Scientist: The target is a DUF7659 family protein from Pseudoalteromonas, possibly just one domain of it: MSLQNYLNTPMGILYSEMGAFFSFSSEQFNKKKVENTIYVSLGAGLLVPKCNVKSFIEEFDKIKDAAIKQDIEDNGIDAIILRELSNYECFYTGEIEDCVEALKCYSITETQIYTVFNFHRE

The starting binder is this nanobody: QVQLVESGGGSVQAGGSLRLSCAASGYTRSIMIMGWFRQAPGKEREGVAALMTVFGKGYYADSVKGRFTVSLDNAKNTVYLQMNSLKPEDTALYYCAAYKRFFIYDEDYDDSGYWGQGTQVTVSA

Here is the predicted structure of the unmutated complex.
């Protein structure tokens, strides 16, 4: 089970509710724009109505935090650590740095990661 | 700071395929959007494809839709552009870009993108 499973539906809803869309041309923009709306670019063609930019960023952060919380509740810390150790091929390389970086947002410590790593490598 | 390194460019005949890679390193946690741009000689740089890093759905310019696929490998911090059914019009220098989210207390909507050096794609008739 990956963090993405907890993000897909809420992010789709956020995108739709905030009027966000991607556009790479005037033609695409004109098809998707709402009349009398000022848009702000967040990069790579992502447009958000100016009045929604703060809400979009705030809700994005909340959705990510809620997904992390749910992942921990459903799977448990040790299972998440093992998942990410495998995901970053740490058992093959012998290095956990990528896993440590990836799990900072979970508030999972390097010591916790080393404990799981050492238990499963021998 | 984020560093982006593109690879996978080359020469191919029309109808062929190429896969571009963009490896991201450094402080990648703040990246919200990654995308591919291209610039042909004498033309302005144009957007090709992009995705949000936490959503995974790809978005495309009309000229490449159905032929190109953008994807993200989180384990390797690498964005890909799979280019199929290539046409001479696709000949360009292809750039990877990464964009951070705005901080809420910063009302400046300035977009501080990080860019790679580019990789050349040449499609012969």
């Amino acid at each position: 089970m990956s963090l993405q499973n907890y993000l897909n539906t809420p992010m789709g809803i956020l995108y739709s509710e905030m009027g966000a869309f991607f556009s790479f041309s005037s033609e695409q923009f004109n098809k998707k724009k709402v009349e009398n709306t000022i848009y702000v670019s967040l990069g790579a063609g992502l447009l958000v109505p100016k009045c929604n930019v703060k809400s979009f960023i705030e809700e994005f952060d909340k959705i990510k935090d809620a997904a992390i919380k749910q992942d921990i509740e459903d799977n448990g810390i040790d299972a998440i650590i093992l998942r990410e150790l495998s995901n970053y091929e740490c058992f093959y390389t012998g290095e956990i740095e990528d896993c440590v970086e990836a799990l900072k947002c979970y508030s999972i410590t390097e010591t916790q990661i080393y404990t799981v790593f050492n238990f499963h490598r021998e | 700071q984020v560093q982006l390194v593109e690879s996978g460019g080359g020469s191919v005949q029309a109808g062929g395929s190429l896969r571009l890679s963009c490896a991201a390193s450094g402080y990648t946690r703040s990246i919200m959007i990654m995308g591919w741009f291209r610039q042909a000689p004498g033309k302005e740089r144009e957007g090709v494809a992009a995705l949000m890093t936490v959503f995974g759905k790809g978005y495309y310019a009309d000229s490449v839709k159905g032929r190109f696929t953008v994807s993200l490998d989180n384990a390797k911090n690498t964005v890909y552009l799979q280019m199929n059914s290539l046409k001479p019009e696709d000949t360009a220098l292809y750039y990877c870009a990464a964009y951070k989210r705005f901080f809420i207390y910063d009302e400046d909507y300035d977009d501080s993108g990080y860019w790679g050096q580019g990789t050349q794609v040449t499609v012969s008739a």

With both chains numbered sequentially, how does it sit?

Colleague: Every structure and binding outcome here comes from computation, with nothing measured. Binder I33 and Y99 cover a target strand and loop spanning L42 to L46. In CDR2, binder A50, M52 and Y59 meet target F22, while V54 and F55 reach helical residues F60 and M11. In CDR3, R101 forms a salt bridge with target D61. Each candidate is compared with its parent, the best design so far.

Scientist: Take F55->L, R101->E and F102->G. Binder F55 touches target M11 and hydrogen-bonds to Q4 through the backbone, R101 pairs with D61, and F102 rests on L42. Do these mutations damage the interface?

Colleague: No, predicted binding holds about level, and the parent stays. L55 meets target M11, G12 and Y15, while G102 has no lasting contact. Binder E101 lies against target F60 and pairs with K64. With both charges available on that helix, one salt bridge may substitute for the other.

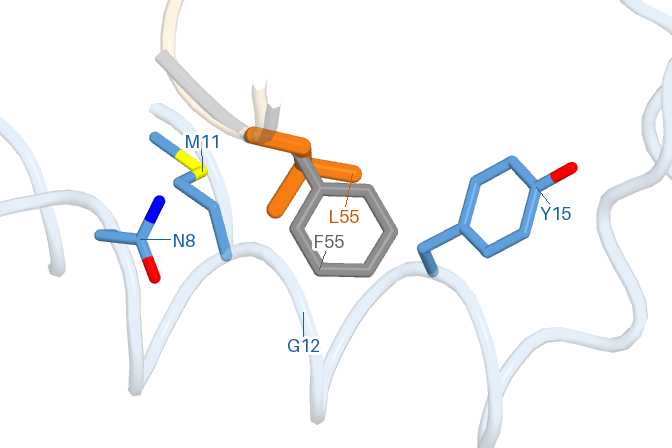
F55->L beside target M11, G12 and Y15, with old side chains gray, new ones orange and target residues blue. Only one of the repeated predictions is pictured each time, with dashes for its possible hydrogen bonds; the text counts only contacts that most of the models share.

Scientist: Would G35->I with A50->S strengthen the grip? Binder G35, in CDR1, grazes target A44, and A50 sits against F22 and F24.

Colleague: No, the predicted grip is far weaker, and no reliable pose emerges. Isoleucine could crowd the target loop, or serine's hydroxyl could suit the aromatic rings poorly.

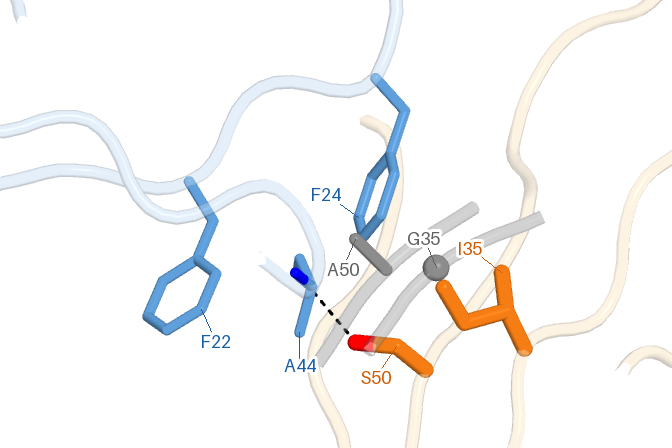
A50->S and G35->I with target F22, F24 and A44.

Scientist: Is A50->R alone, at that same spot against target F22 and F24, an upgrade?

Colleague: No, a large predicted downgrade, with no dependable placement. A long, charged side chain probably cannot fit the snug hydrophobic space that alanine occupies.

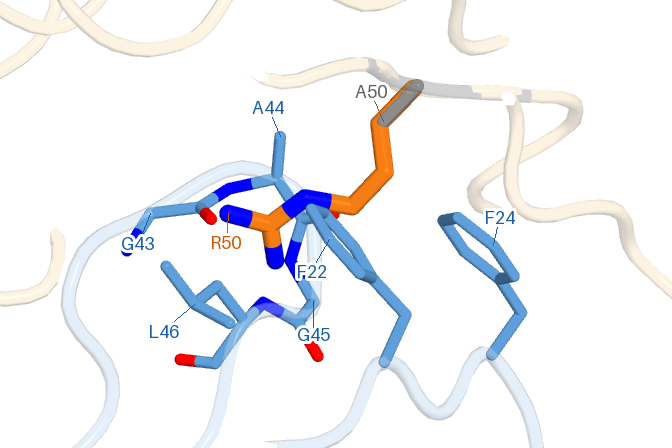
A50->R near target F22, F24 and A44.

Scientist: In CDR3, Y99 covers target G43 and A44, R101 pairs with D61, and F102 touches L42. Would a candidate with Y99->M, R101->G and F102->W lose grip?

Colleague: Yes, its grip is expected to loosen, and its pose is uncertain. Losing a flat ring and a salt bridge while enlarging position 102 may be too much, but the effects cannot be separated.

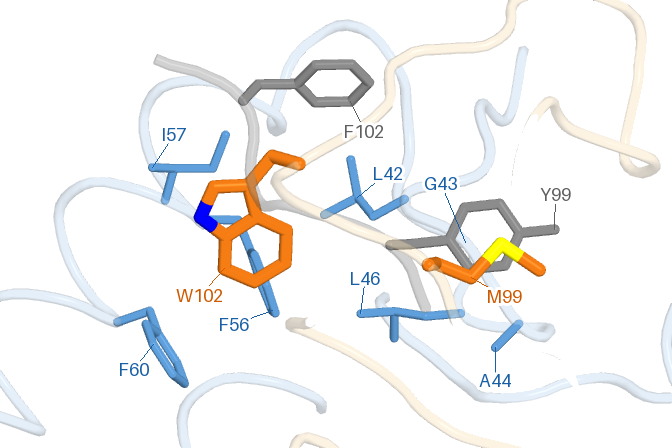
F102->W and Y99->M with target L42, G43, A44 and F60.

Scientist: In which direction do I33->R, Y99->N and F102->L push binding? Binder I33, in CDR1, contacts target L42, G43 and L46, with Y99 over G43 and A44, and F102 on L42.

Colleague: Sharply downward in the prediction, leaving no trustworthy pose. Putting charged and polar groups against this nonpolar patch plausibly costs hydration without supplying partners for them.

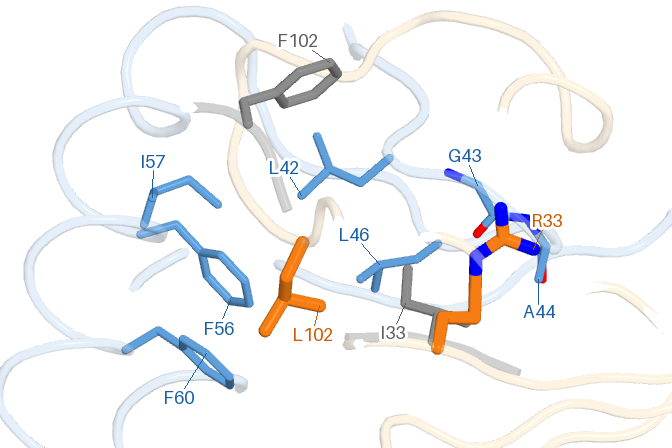
I33->R and F102->L near target L42, L46 and F60.

Scientist: Do I33->F, I104->K and D111->E harm the interface? I33 lies on that same patch. In CDR3, I104 touches target I57 and E58, and D111 skims S41 through G43.

Colleague: Yes, predicted binding suffers badly, and the binder has no convincing placement. Phenylalanine may be too bulky at 33, although the other mutations could contribute.

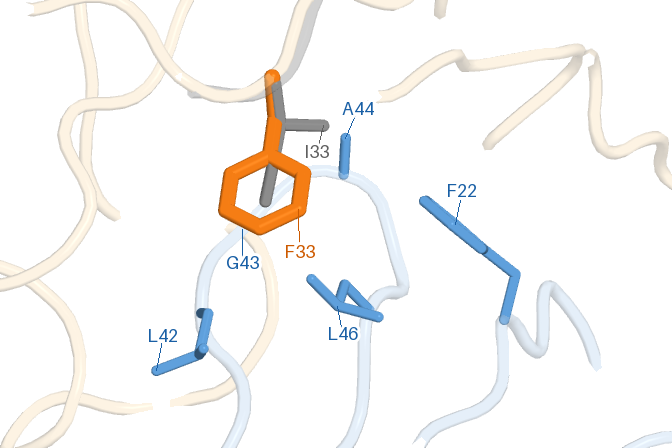
I33->F near target F22, L42 and L46.

Scientist: Would Y99->W with E107->Y strengthen the hold? Binder Y99 lies over target G43 and A44, while E107, also in CDR3, has no consistent contact.

Colleague: Yes, predicted binding strengthens, making this the new parent. W99 covers the same residues, and Y107 just brushes target K50. Elsewhere, binder R29 pairs with target D98 and Y59 gains F24, while M52 loses M11 and F56. A broader ring may cover the small glycine and alanine better, though neither mutation is tested alone.

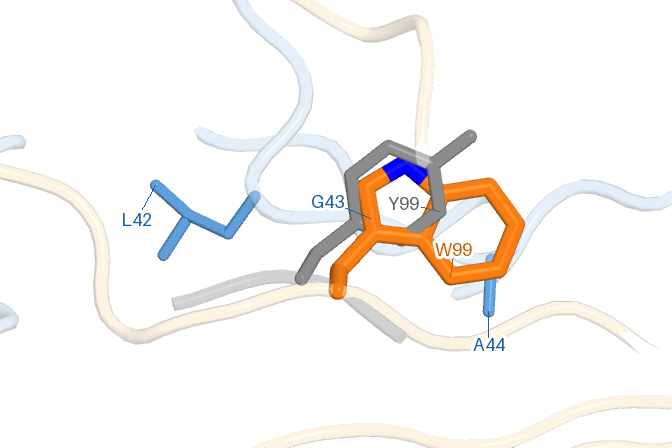
Y99->W with target L42, G43 and A44.

Scientist: Is I104->E with D111->S an upgrade? In this parent, I104 touches target V53, K54 and I57, and D111 has no stable partner.

Colleague: No, more of a predicted sidegrade, so the parent stays. Neither new residue keeps a contact, and binder R29 loses its bridge to target D98. The packing at 104 seems dispensable here.

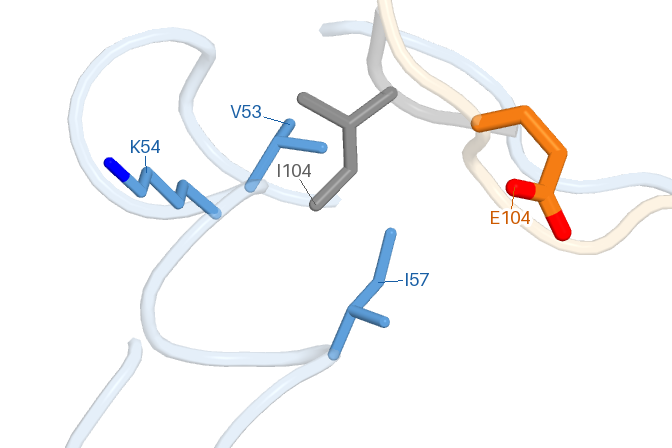
I104->E with target V53, K54 and I57.

Scientist: Would Y59->L, R101->T and Y109->T loosen the grip? Binder Y59 meets target Y15, F22 and F24, R101 pairs with D61, and Y109, in CDR3, grazes V40 and S41.

Colleague: Yes, the modelled grip loosens greatly, with no credible pose. Leucine may be a poor replacement for a ring among aromatic neighbours, but the charge at 101 disappears too.

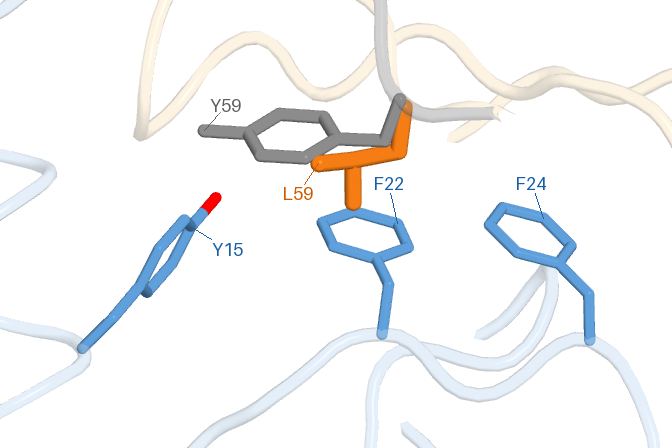
Y59->L near target Y15, F22 and F24.

Scientist: Which way does I33->L move binding? Binder I33 now contacts target L42, G43, A44 and L46.

Colleague: Upward, by prediction, and this candidate becomes the parent. L33 keeps all those contacts and adds target F22. Leucine has the same volume but branches farther from the backbone, which probably lets it reach the ring without leaving the strand.

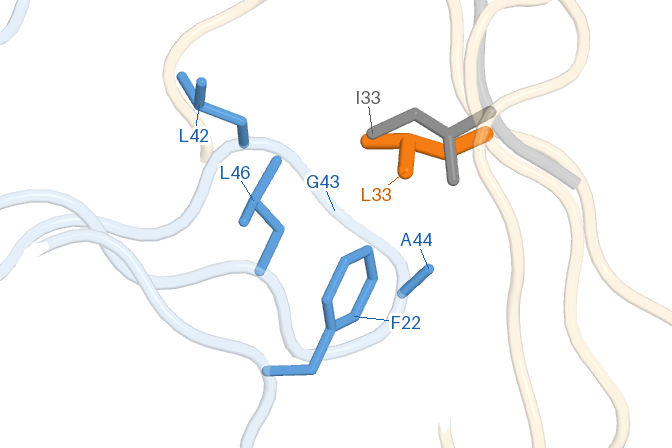
I33->L with target F22, L42, G43, A44 and L46.

Scientist: Do R29->N, Y59->W and F102->I damage the interface? Binder R29, in CDR1, pairs with target D98 and touches E101. Y59 meets Y15, F22 and F24, and F102 now contacts L42, F56, I57 and F60.

Colleague: Yes, predicted binding suffers heavily. N29 only grazes target E101, and binder I102 retains just L42. W59 leaves Y15 for A44, hydrogen-bonding to its backbone. Binder L33 and A50 both lose target F22, suggesting that the new bond cannot offset the disturbed packing and missing salt bridge.

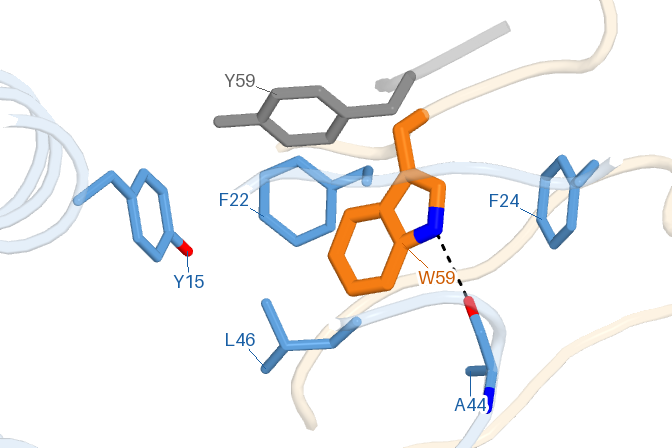
Y59->W with target Y15, F22, F24 and A44.

Scientist: Would R29->I, L33->F and Y59->F tighten the grip? Binder R29 engages target D98 and E101, L33 spans F22 and the L42 patch, and Y59 meets Y15, F22 and F24.

Colleague: No, the predicted grip weakens greatly. I29 touches target E101 and A102 but cannot form a salt bridge. Binder F33 loses target L42 and G43, and F59 loses Y15. Any of these could matter, though both candidates with phenylalanine at 33 fare poorly.

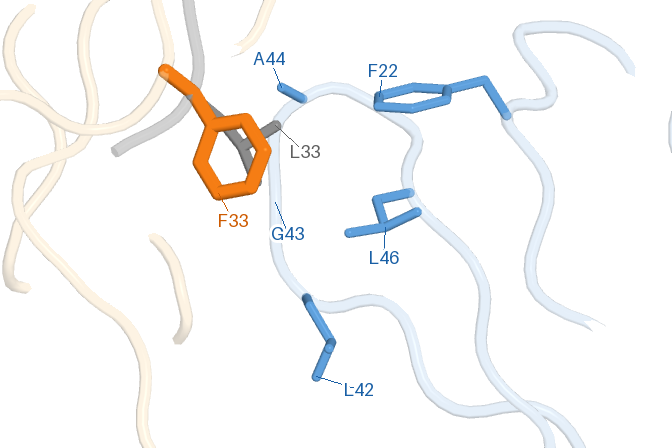
L33->F with target F22, L42, G43, A44 and L46.

Scientist: Is R29->A with R101->K an upgrade? These arginines pair with target D98 and D61 respectively, and R29 also touches target E101.

Colleague: No, a predicted downgrade. A29 still touches target E101, but binder K101 finds no steady partner, so both bridges go. Lysine keeps the charge, yet may lack the reach and hydrogen-bonding geometry of arginine.

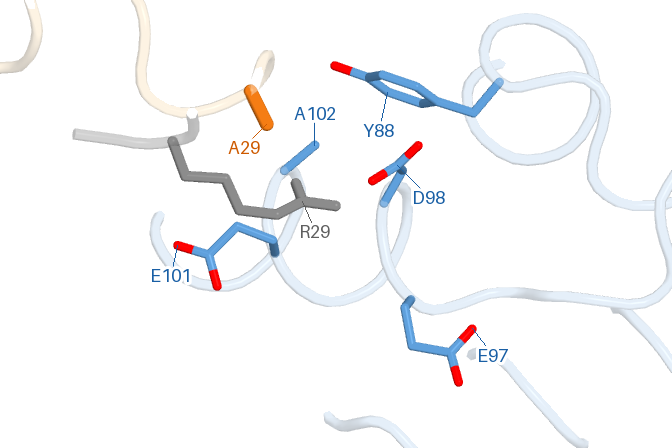
R29->A with target D98, E101 and A102.

Scientist: Would a candidate with V54->I, F55->L and D108->F lose grip? Binder V54 contacts target F60 and K64, F55 touches L7, N8 and M11, and D108, in CDR3, makes no regular contact.

Colleague: No, its grip is predicted to tighten, and it takes over as parent. I54 adds target L7, while L55 keeps L7 and M11 and gains a backbone hydrogen bond to Q4. These aliphatic side chains may nestle better against the helices. F108 has no steady contact, and no single mutation can claim the gain.

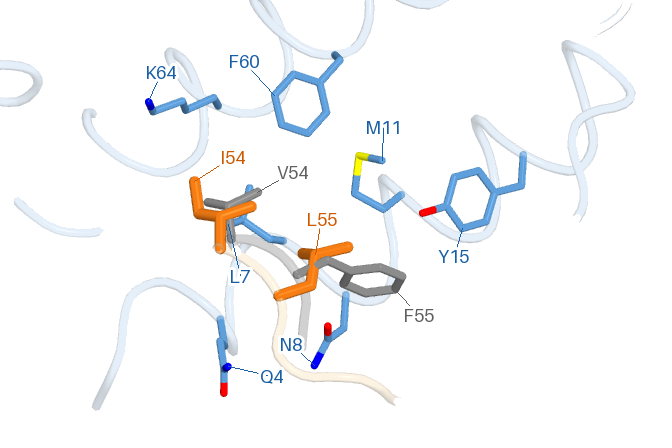
F55->L and V54->I with target Q4, L7, M11, F60 and K64.

Scientist: Where do I54->F and Y105->F push binding? Binder I54 touches target L7, F60 and K64. Y105, in CDR3, lies along S41 through G43, with a backbone-to-backbone hydrogen bond to S41.

Colleague: Downward, in the prediction. F54 keeps only target K64, F105 loses steady contact, and binder L55 loses its bond to Q4. The ring may be too large at 54. A missing hydroxyl at 105 does not directly explain losing a backbone bond, so the loop may shift.

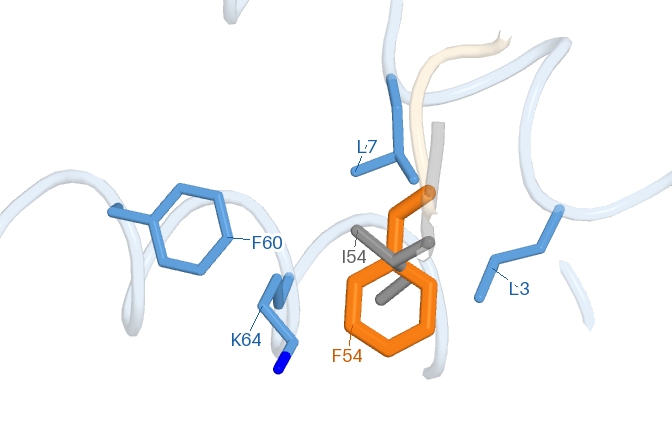
I54->F with target L7, F60 and K64.

Scientist: Which design is best overall?

Colleague: The one carrying I33->L, V54->I, F55->L, Y99->W, E107->Y and D108->F. Its interface is confidently modelled, and its predicted binding is far better than the start's: QVQLVESGGGSVQAGGSLRLSCAASGYTRSIMLMGWFRQAPGKEREGVAALMTILGKGYYADSVKGRFTVSLDNAKNTVYLQMNSLKPEDTALYYCAAWKRFFIYDYFYDDSGYWGQGTQVTVSA

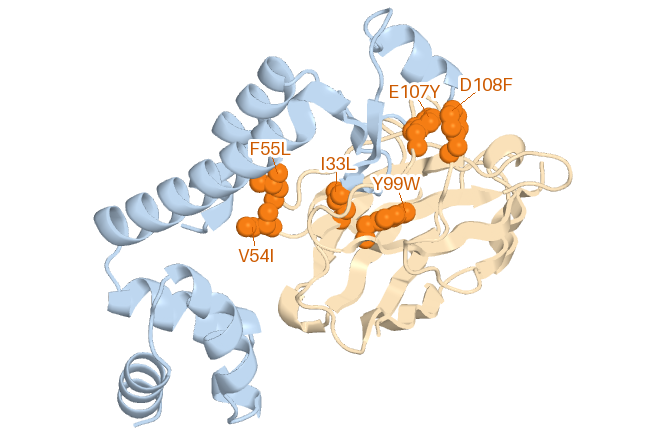
The final complex, with the target pale blue, the binder pale orange and side chains differing from the start as orange spheres.

Scientist: So what does this target want from a binder?

Colleague: The predictions favor closely fitted hydrophobic side chains over target F22, F24 and the L42 to L46 stretch. That means leucine at binder 33 and small alanine at 50, the two positions with single-mutation evidence. Combined mutations suggest tyrosine at 59, tryptophan at 99, and isoleucine and leucine at 54 and 55 against the helices. Binder F102 and Y105 add packing, though an early candidate tolerates losing F102.

The predictions also favor salt bridges from binder R29 and R101 to target D98 and D61, with glutamate at 101 a possible alternative that pairs with K64. They argue against arginine at 50 and, less cleanly, against charge at 33, large rings at 33 or 54, and removing both salt bridges together.